# Editing a nanobody against the coactivator p15

The target is activated RNA polymerase II transcriptional coactivator p15, from Percomorphaceae: MTKSSSPSVSKMPKSKEVLSSTSGSDSDSEVETKIGKMRYVSVRDFKGKVLIDIREYWMNQDGEMKPGKKGISLNPEQWNQLKDQISEIDDAMKRI

The starting nanobody, numbered sequentially along its chain, is: QVQLQESGGGLVQPGGSLRLSCAASGLTFRIPLMSWYRQAPGKERELVATTNDDGDTIQYADSVKGRFTISRDNAKNTVSLQMNSLKPEDTAVYYCNLGYLRSGSPKQYWGQGTQVTVSS

In silico complex, binder last:
């Protein structure tokens, strides 16, 4: 949240204890899984399409979390291709 | 739904100490960042301290370094702020803040605030 989002400006509850959400359907099928320091796998619906996002996040000087530029979004087909390679990747890791 | 309960504010003399606590309930998701902000009358809200979920990334405002210590207990979803050597300039409403992700988008959830007054 930027400093311009002072408590008096935002309609979102700035001092309220209730998380307000009027965007529909954000309660189902969403996955936020931590895979490292400030690194997450997210499953999201973007314009009717499923994306699997793997990304690092960072914190700006105002304490706001921001998505990092280094990351990748996969569609389900690409995700399935990655899954098909898990054993080969694991084997390669063992040879290092 | 998520609920934040802040506690520990009050009136204290200069040089004194207070410990703020913020307990989050109703969480169904991971909280990457827990923070304290403050807002003095007539001023913009400012970051005081923040810590990530592993506690290995911690930031403090320059004005509170060495005097304030942030900590969190992930099992209880509680973040605390130990405030020592308090000064009149620390007088403000202090807000607990959760920084988290929904659908890969960073979001924030704010507490109601607790008053800290440092005065003779």

The site lies mostly on target strands, where Y40, Y57, M59 and M65 offer nonpolar surface alongside the charged E32, K34 and R44. Nearby loops contribute E30, K37, M38 and D62. All structures and binding outcomes here are computed estimates, not measurements. Each mutant is built from and compared with the best design so far, the incumbent.

## N52D/T57S/G104R

In CDR2, N52 and T57 only graze target M38 and K37, respectively. The backbone of G104, in CDR3, hydrogen-bonds to target E32 and Y57. Is predicted binding better after these edits?

No, it is worse, and no reliable pose emerges. Arginine may crowd a turn that glycine holds close to the target, though any of the edits could be responsible.

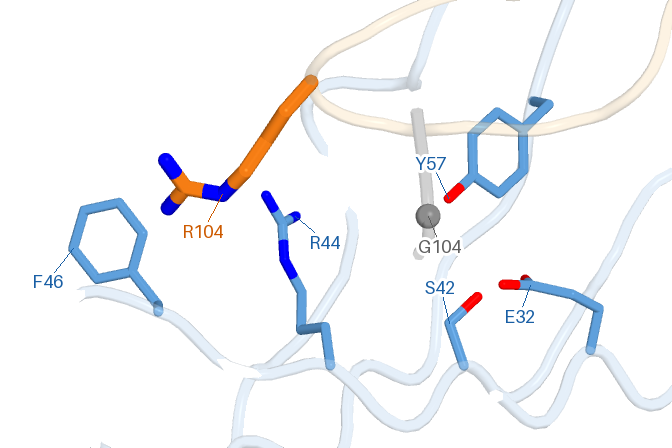
G104R overlaid on the earlier pose near target E32, R44 and Y57, with the old side chain gray, the new one orange and target residues blue. In every panel, a dashed line is a polar contact in that particular model; the text goes by what most predictions agree on, which may be fewer bonds.

## R102K/S103I/Q108N

In CDR3, R102 forms a salt bridge with target E30 and hydrogen-bonds to the target's D26 backbone. S103 hydrogen-bonds to target E30, E32 and R44, while Q108 brushes target E64. What is the net effect on predicted binding?

A large loss, with the binder's placement uncertain. Isoleucine removes a hydroxyl and adds branched bulk among charged residues, a plausible but unisolated cause.

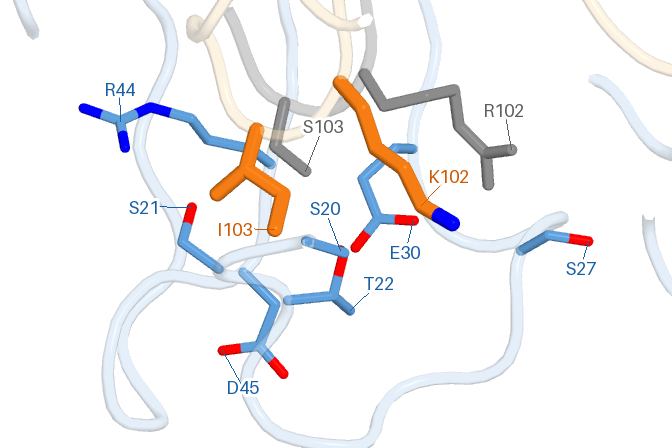
S103I and R102K near target E30, R44 and D45.

## L101H

L101, in CDR3, rests against target E32, Y40, Y57 and M65. What would you anticipate from histidine here?

A predicted decline, without a dependable pose. A flat, polar ring probably fits this largely nonpolar pocket less well than leucine does.

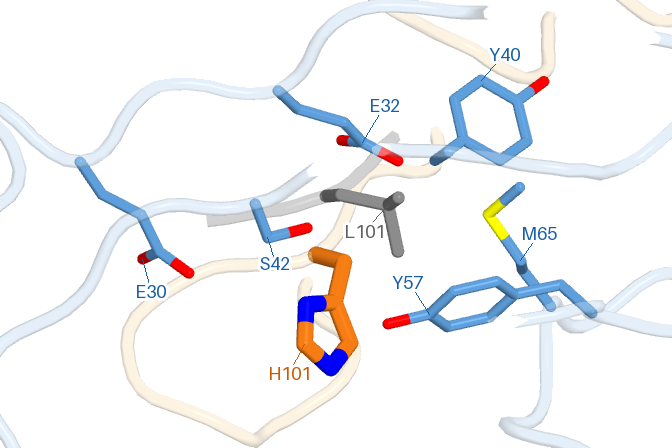
L101H among target E32, Y40, Y57 and M65.

## P32I

P32, in CDR1, lies against target Y40 and M65. Does isoleucine strengthen, weaken or preserve binding?

It strengthens binding, by this estimate, and the mutant becomes the incumbent. The pose shifts and I32 keeps both partners, while binder R30 leaves target K34 and binder L33 leaves target M65. The contacts alone do not explain the gain; isoleucine may fill the hydrophobic patch better or free the loop's backbone.

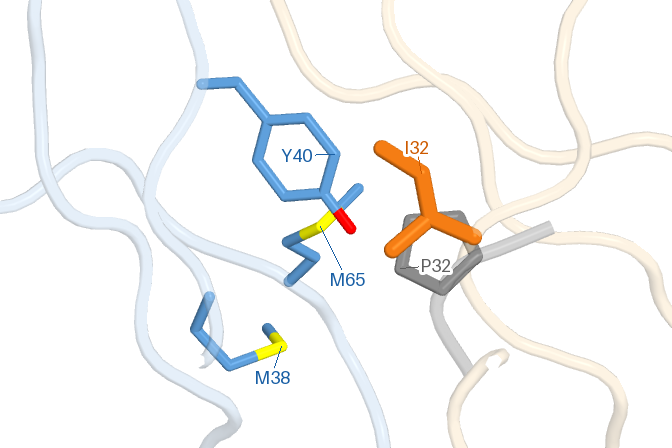
P32I beside target M38, Y40 and M65.

## I32L/D54N/L101D

I32 touches target Y40 and M65, D54 in CDR2 forms a salt bridge with target K34, and L101 sits against target Y40, Y57 and M65. Is this mutant predicted to be affinity-enhancing, affinity-reducing or neutral?

Strongly affinity-reducing, with no trustworthy pose. Putting a carboxylate in the leucine's pocket and neutralizing a salt-bridge partner could both be costly.

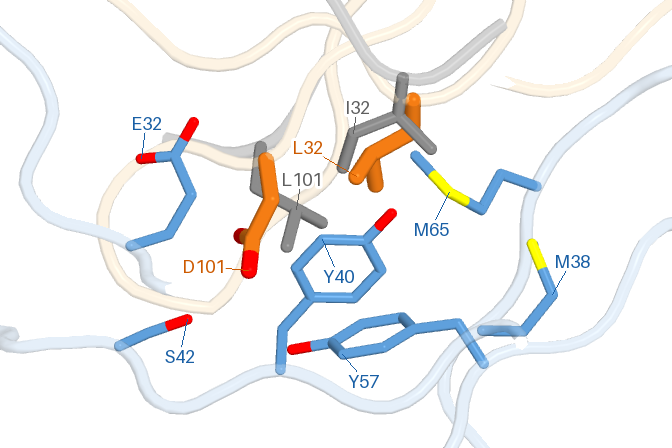
L101D and I32L overlaid on the earlier pose near target Y40, Y57 and M65.

## T28A/D53N/L101M

T28, in CDR1, skims target D28 and E30. D53, in CDR2, pairs with target K34 and hydrogen-bonds to target Y40, and L101 occupies its pocket. True or false: this mutant is predicted to outbind the incumbent.

False. It falls far behind and cannot be placed with confidence. Methionine stays hydrophobic but changes shape, and asparagine gives up a charge; their effects cannot be separated.

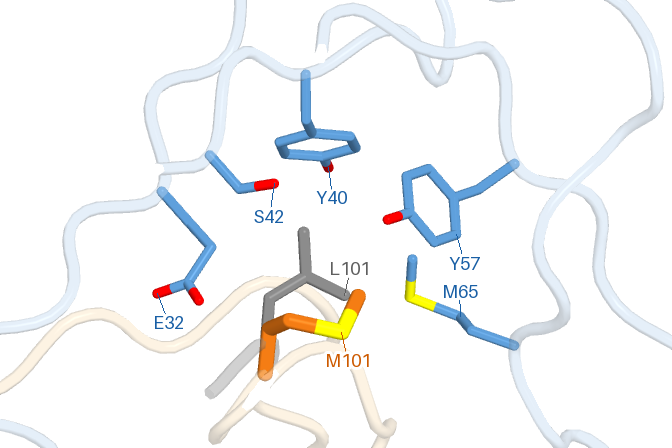
L101M among target E32, Y40, Y57 and M65.

## D54R

Binder D54 lies against target K34 and forms a salt bridge with it. Is modelled binding better with arginine?

No, it is worse. The pose shifts, and R54 still touches K34 but has no salt bridge. Replacing an attractive charge pair with two positive charges is the likely cost.

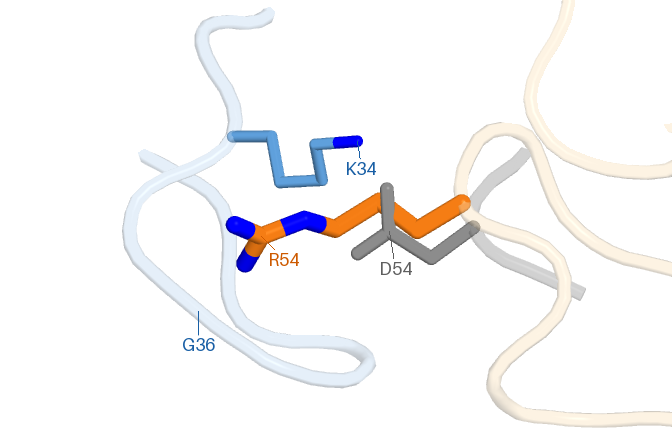
D54R beside target K34 and G36.

## Y100N

Y100, in CDR3, makes only marginal contact with target M65. What net effect on binding does asparagine have?

A large predicted loss. N100 meets target E32 in a shifted pose. Binder L33, T50 and D53 gain contacts, but I32 loses target M65, and S103 loses target E30 and R44. Since tyrosine hardly touches the target, its role may be to support the binder's loop shape.

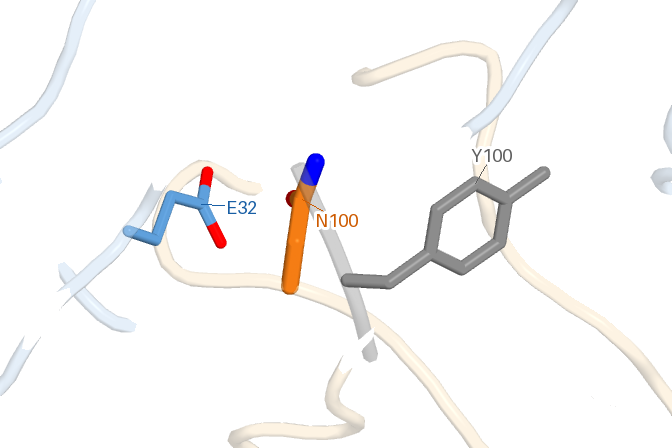
Y100N near target E32, with the old binder overlaid on the new pose.

## T50G/S103G/K107E

T50, in CDR2, leans on target M59. S103 rests on target R44 and hydrogen-bonds through its backbone to target E30, while K107 in CDR3 has no lasting partner. What would you expect from these edits?

A predicted improvement, making this the incumbent. G50 only grazes M59, G103 makes backbone hydrogen bonds to target E30 and E32, and E107 stays free. In CDR1, R30, I32 and L33 gain target Y40, M38 and M65, respectively. Smaller side chains may let the binder settle closer, but no edit can be credited alone.

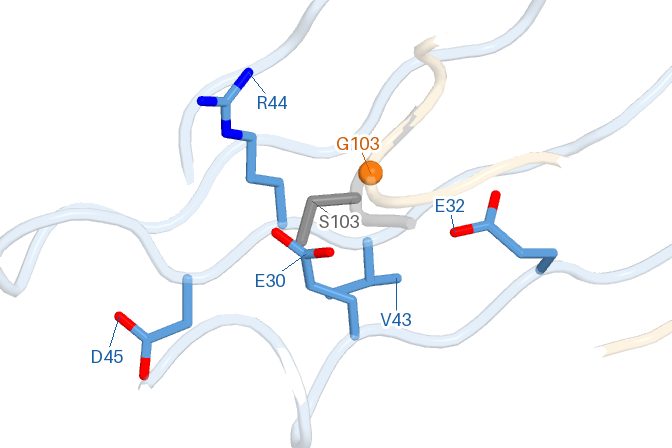
S103G near target E30, E32 and R44.

## L33F

L33, in CDR1, nestles against target M59 and M65. By your best estimate, does phenylalanine strengthen, weaken or preserve binding?

The prediction is that it weakens binding. The pose moves, F33 keeps only M59, and binder R30 loses target Y40. The rigid ring seems to fit the methionines less well than leucine, despite being hydrophobic.

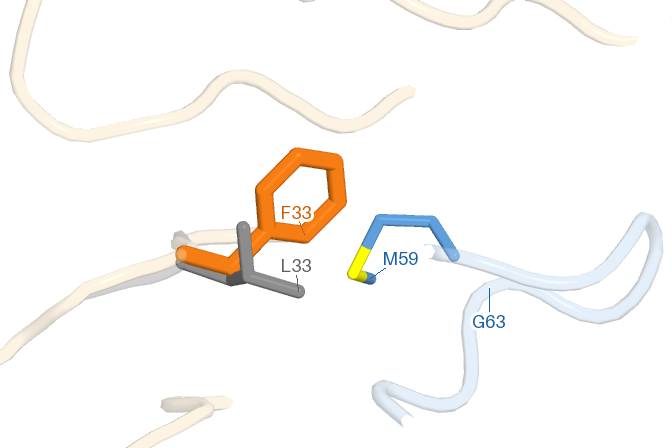
L33F near target M59 and G63, with the old binder overlaid on the new pose.

## L33T/Q59N/L101Y

L33 contacts target M59 and M65. Binder Q59, in CDR2, touches target Q61 and hydrogen-bonds to the target's N60 backbone, and L101 meets target E32, Y40, Y57 and M65. How would you classify this mutant's predicted affinity?

Sharply reduced, with no convincing pose. Threonine and asparagine may fall short of their partners, while tyrosine may overfill the pocket.

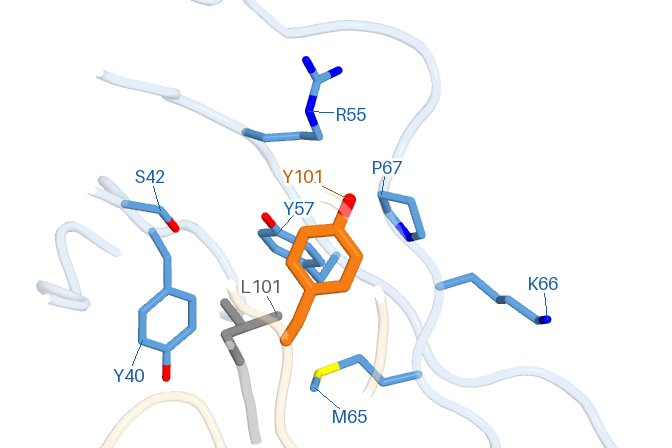
L101Y overlaid on the earlier pose near target Y40, Y57 and M65.

## L101R

L101 still sits among target Y40, Y57 and M65, with the acidic E32 alongside. True or false: arginine here would outperform the incumbent.

False. Predicted binding is far worse, and the pose is unresolved. Any attraction to E32 apparently cannot pay for putting a long, charged side chain in this pocket. Together with histidine, this suggests a need for leucine-like shape and hydrophobicity.

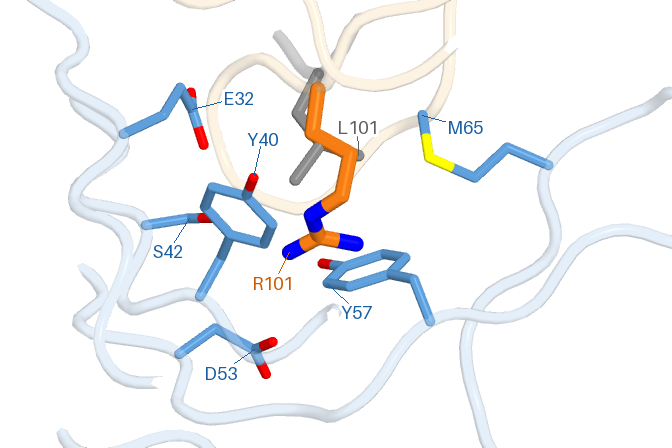
L101R overlaid on the earlier pose near target E32, Y40, Y57 and M65.

## S35T

S35, in CDR1, has no persistent target contact. Is predicted binding better with threonine?

It is about the same, so the incumbent stays. T35 also lacks a partner, which probably explains why the extra methyl matters little, although binder G103 loses its backbone hydrogen bond to target E30.

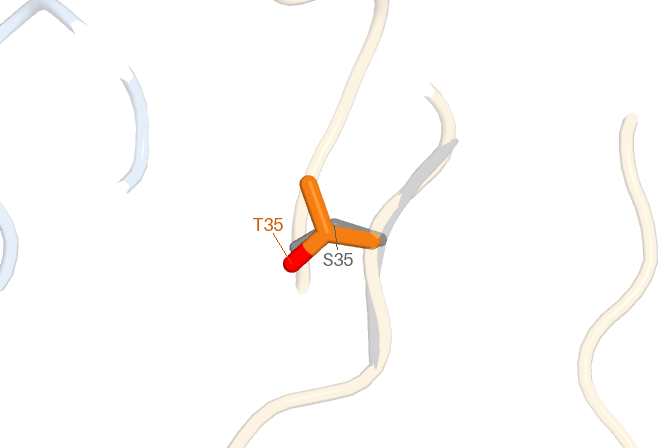
S35T with the old binder overlaid on the new pose and no target residue close enough to draw.

## S35T/G55I/S105I

Neither S35 nor G55, in CDR2, steadily touches the target, and S105 in CDR3 just brushes target R44. What is the net effect on computed binding?

A gain, and these edits are carried forward. The pose shifts, T35 grazes target G63, and binder G104 gains a backbone hydrogen bond to target E32. Neither isoleucine makes steady contact. Since S35T alone is neutral, the isoleucines or the combination probably act indirectly, perhaps through loop shape.

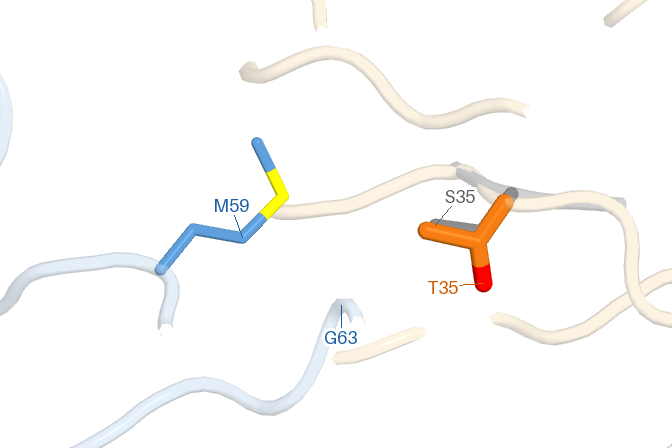
S35T near target M59 and G63, with the old binder overlaid on the new pose.

## D56Y/R102H/G103Q

D56, in CDR2, forms a salt bridge with target K37. R102 now only skims target E30 and E32, and the G103 backbone hydrogen-bonds to target E32 and R44. What outcome would you anticipate?

A decline in predicted binding, with a shifted pose. Y56 has no steady partner and H102 grazes E32. Q103 keeps the backbone bonds, rests on R44 and adds a hydrogen bond to the target's D45 backbone. The lost salt bridge may outweigh these additions, though the edits are not tested separately.

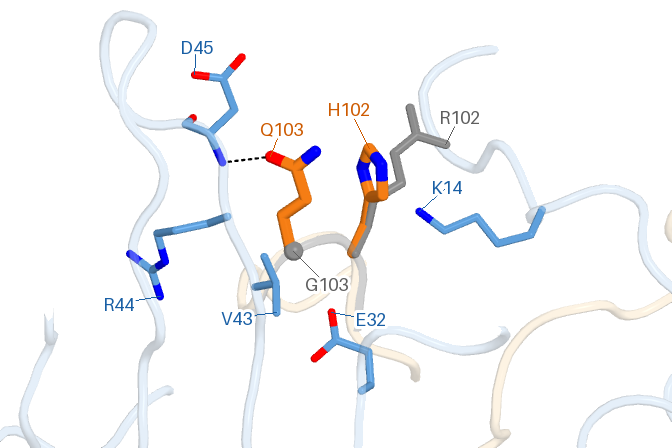
G103Q and R102H near target E32, R44 and D45, with the old binder overlaid on the new pose.

## L33P/G50F/D53Y

L33 touches target M38, M59 and M65, and G50 lies just within reach of M59. D53 bonds to target K34 and Y40. Do these edits strengthen, weaken or preserve binding?

They weaken it greatly, by this estimate, leaving no credible pose. Proline may distort CDR1, phenylalanine may crowd M59, and tyrosine cannot form the salt bridge.

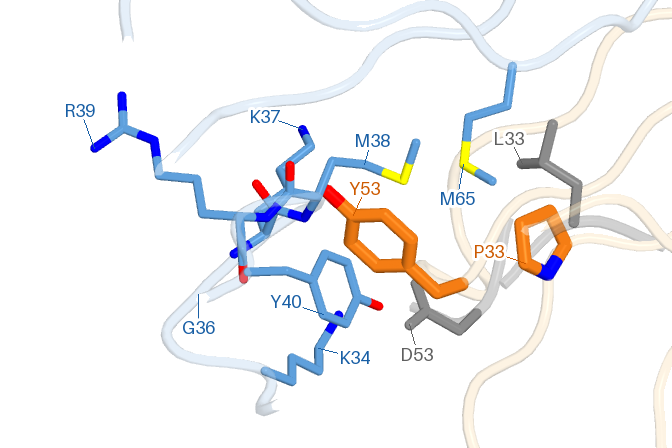
L33P and D53Y overlaid on the earlier pose near target K34, M38, Y40 and M65.

## What this target wants

The best design carries P32I/S35T/T50G/G55I/S103G/S105I/K107E. It has a confidently modelled interface and is predicted to bind far better than the start.

Its sequence is: QVQLQESGGGLVQPGGSLRLSCAASGLTFRIILMTWYRQAPGKERELVAGTNDDIDTIQYADSVKGRFTISRDNAKNTVSLQMNSLKPEDTAVYYCNLGYLRGGIPEQYWGQGTQVTVSS

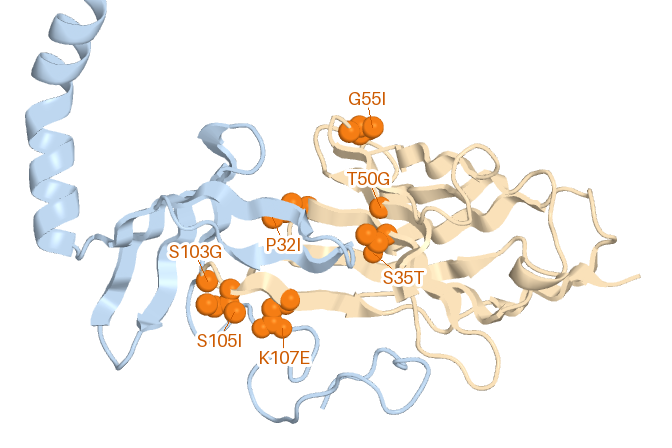
The final complex, with the target pale blue, the binder pale orange and side chains that differ from the start shown as orange spheres.

The predictions favor a core of branched aliphatic side chains: binder I32 on target M38, Y40 and M65, L33 on the three methionines, and L101 among target Y40, Y57 and M65. Around it, they favor acidic residues in CDR2, with D53 and D54 facing target K34 and D56 facing target K37.

In CDR3, the preferred design uses the backbones of G103 and G104 to hydrogen-bond with target E32, S42, R44 and Y57, while P106 rests on target Y57, M65 and P67. Binder Y37, L47 and Q59 hold the target's M59 to G63 turn, and Y100 appears worth keeping despite its scant contact.

The predictions argue against histidine or arginine at binder position 101, phenylalanine at 33, a positive charge at 54 and asparagine at 100. Bulk at 50, 103 and 104 also looks unfavorable, though that evidence comes only from combined edits.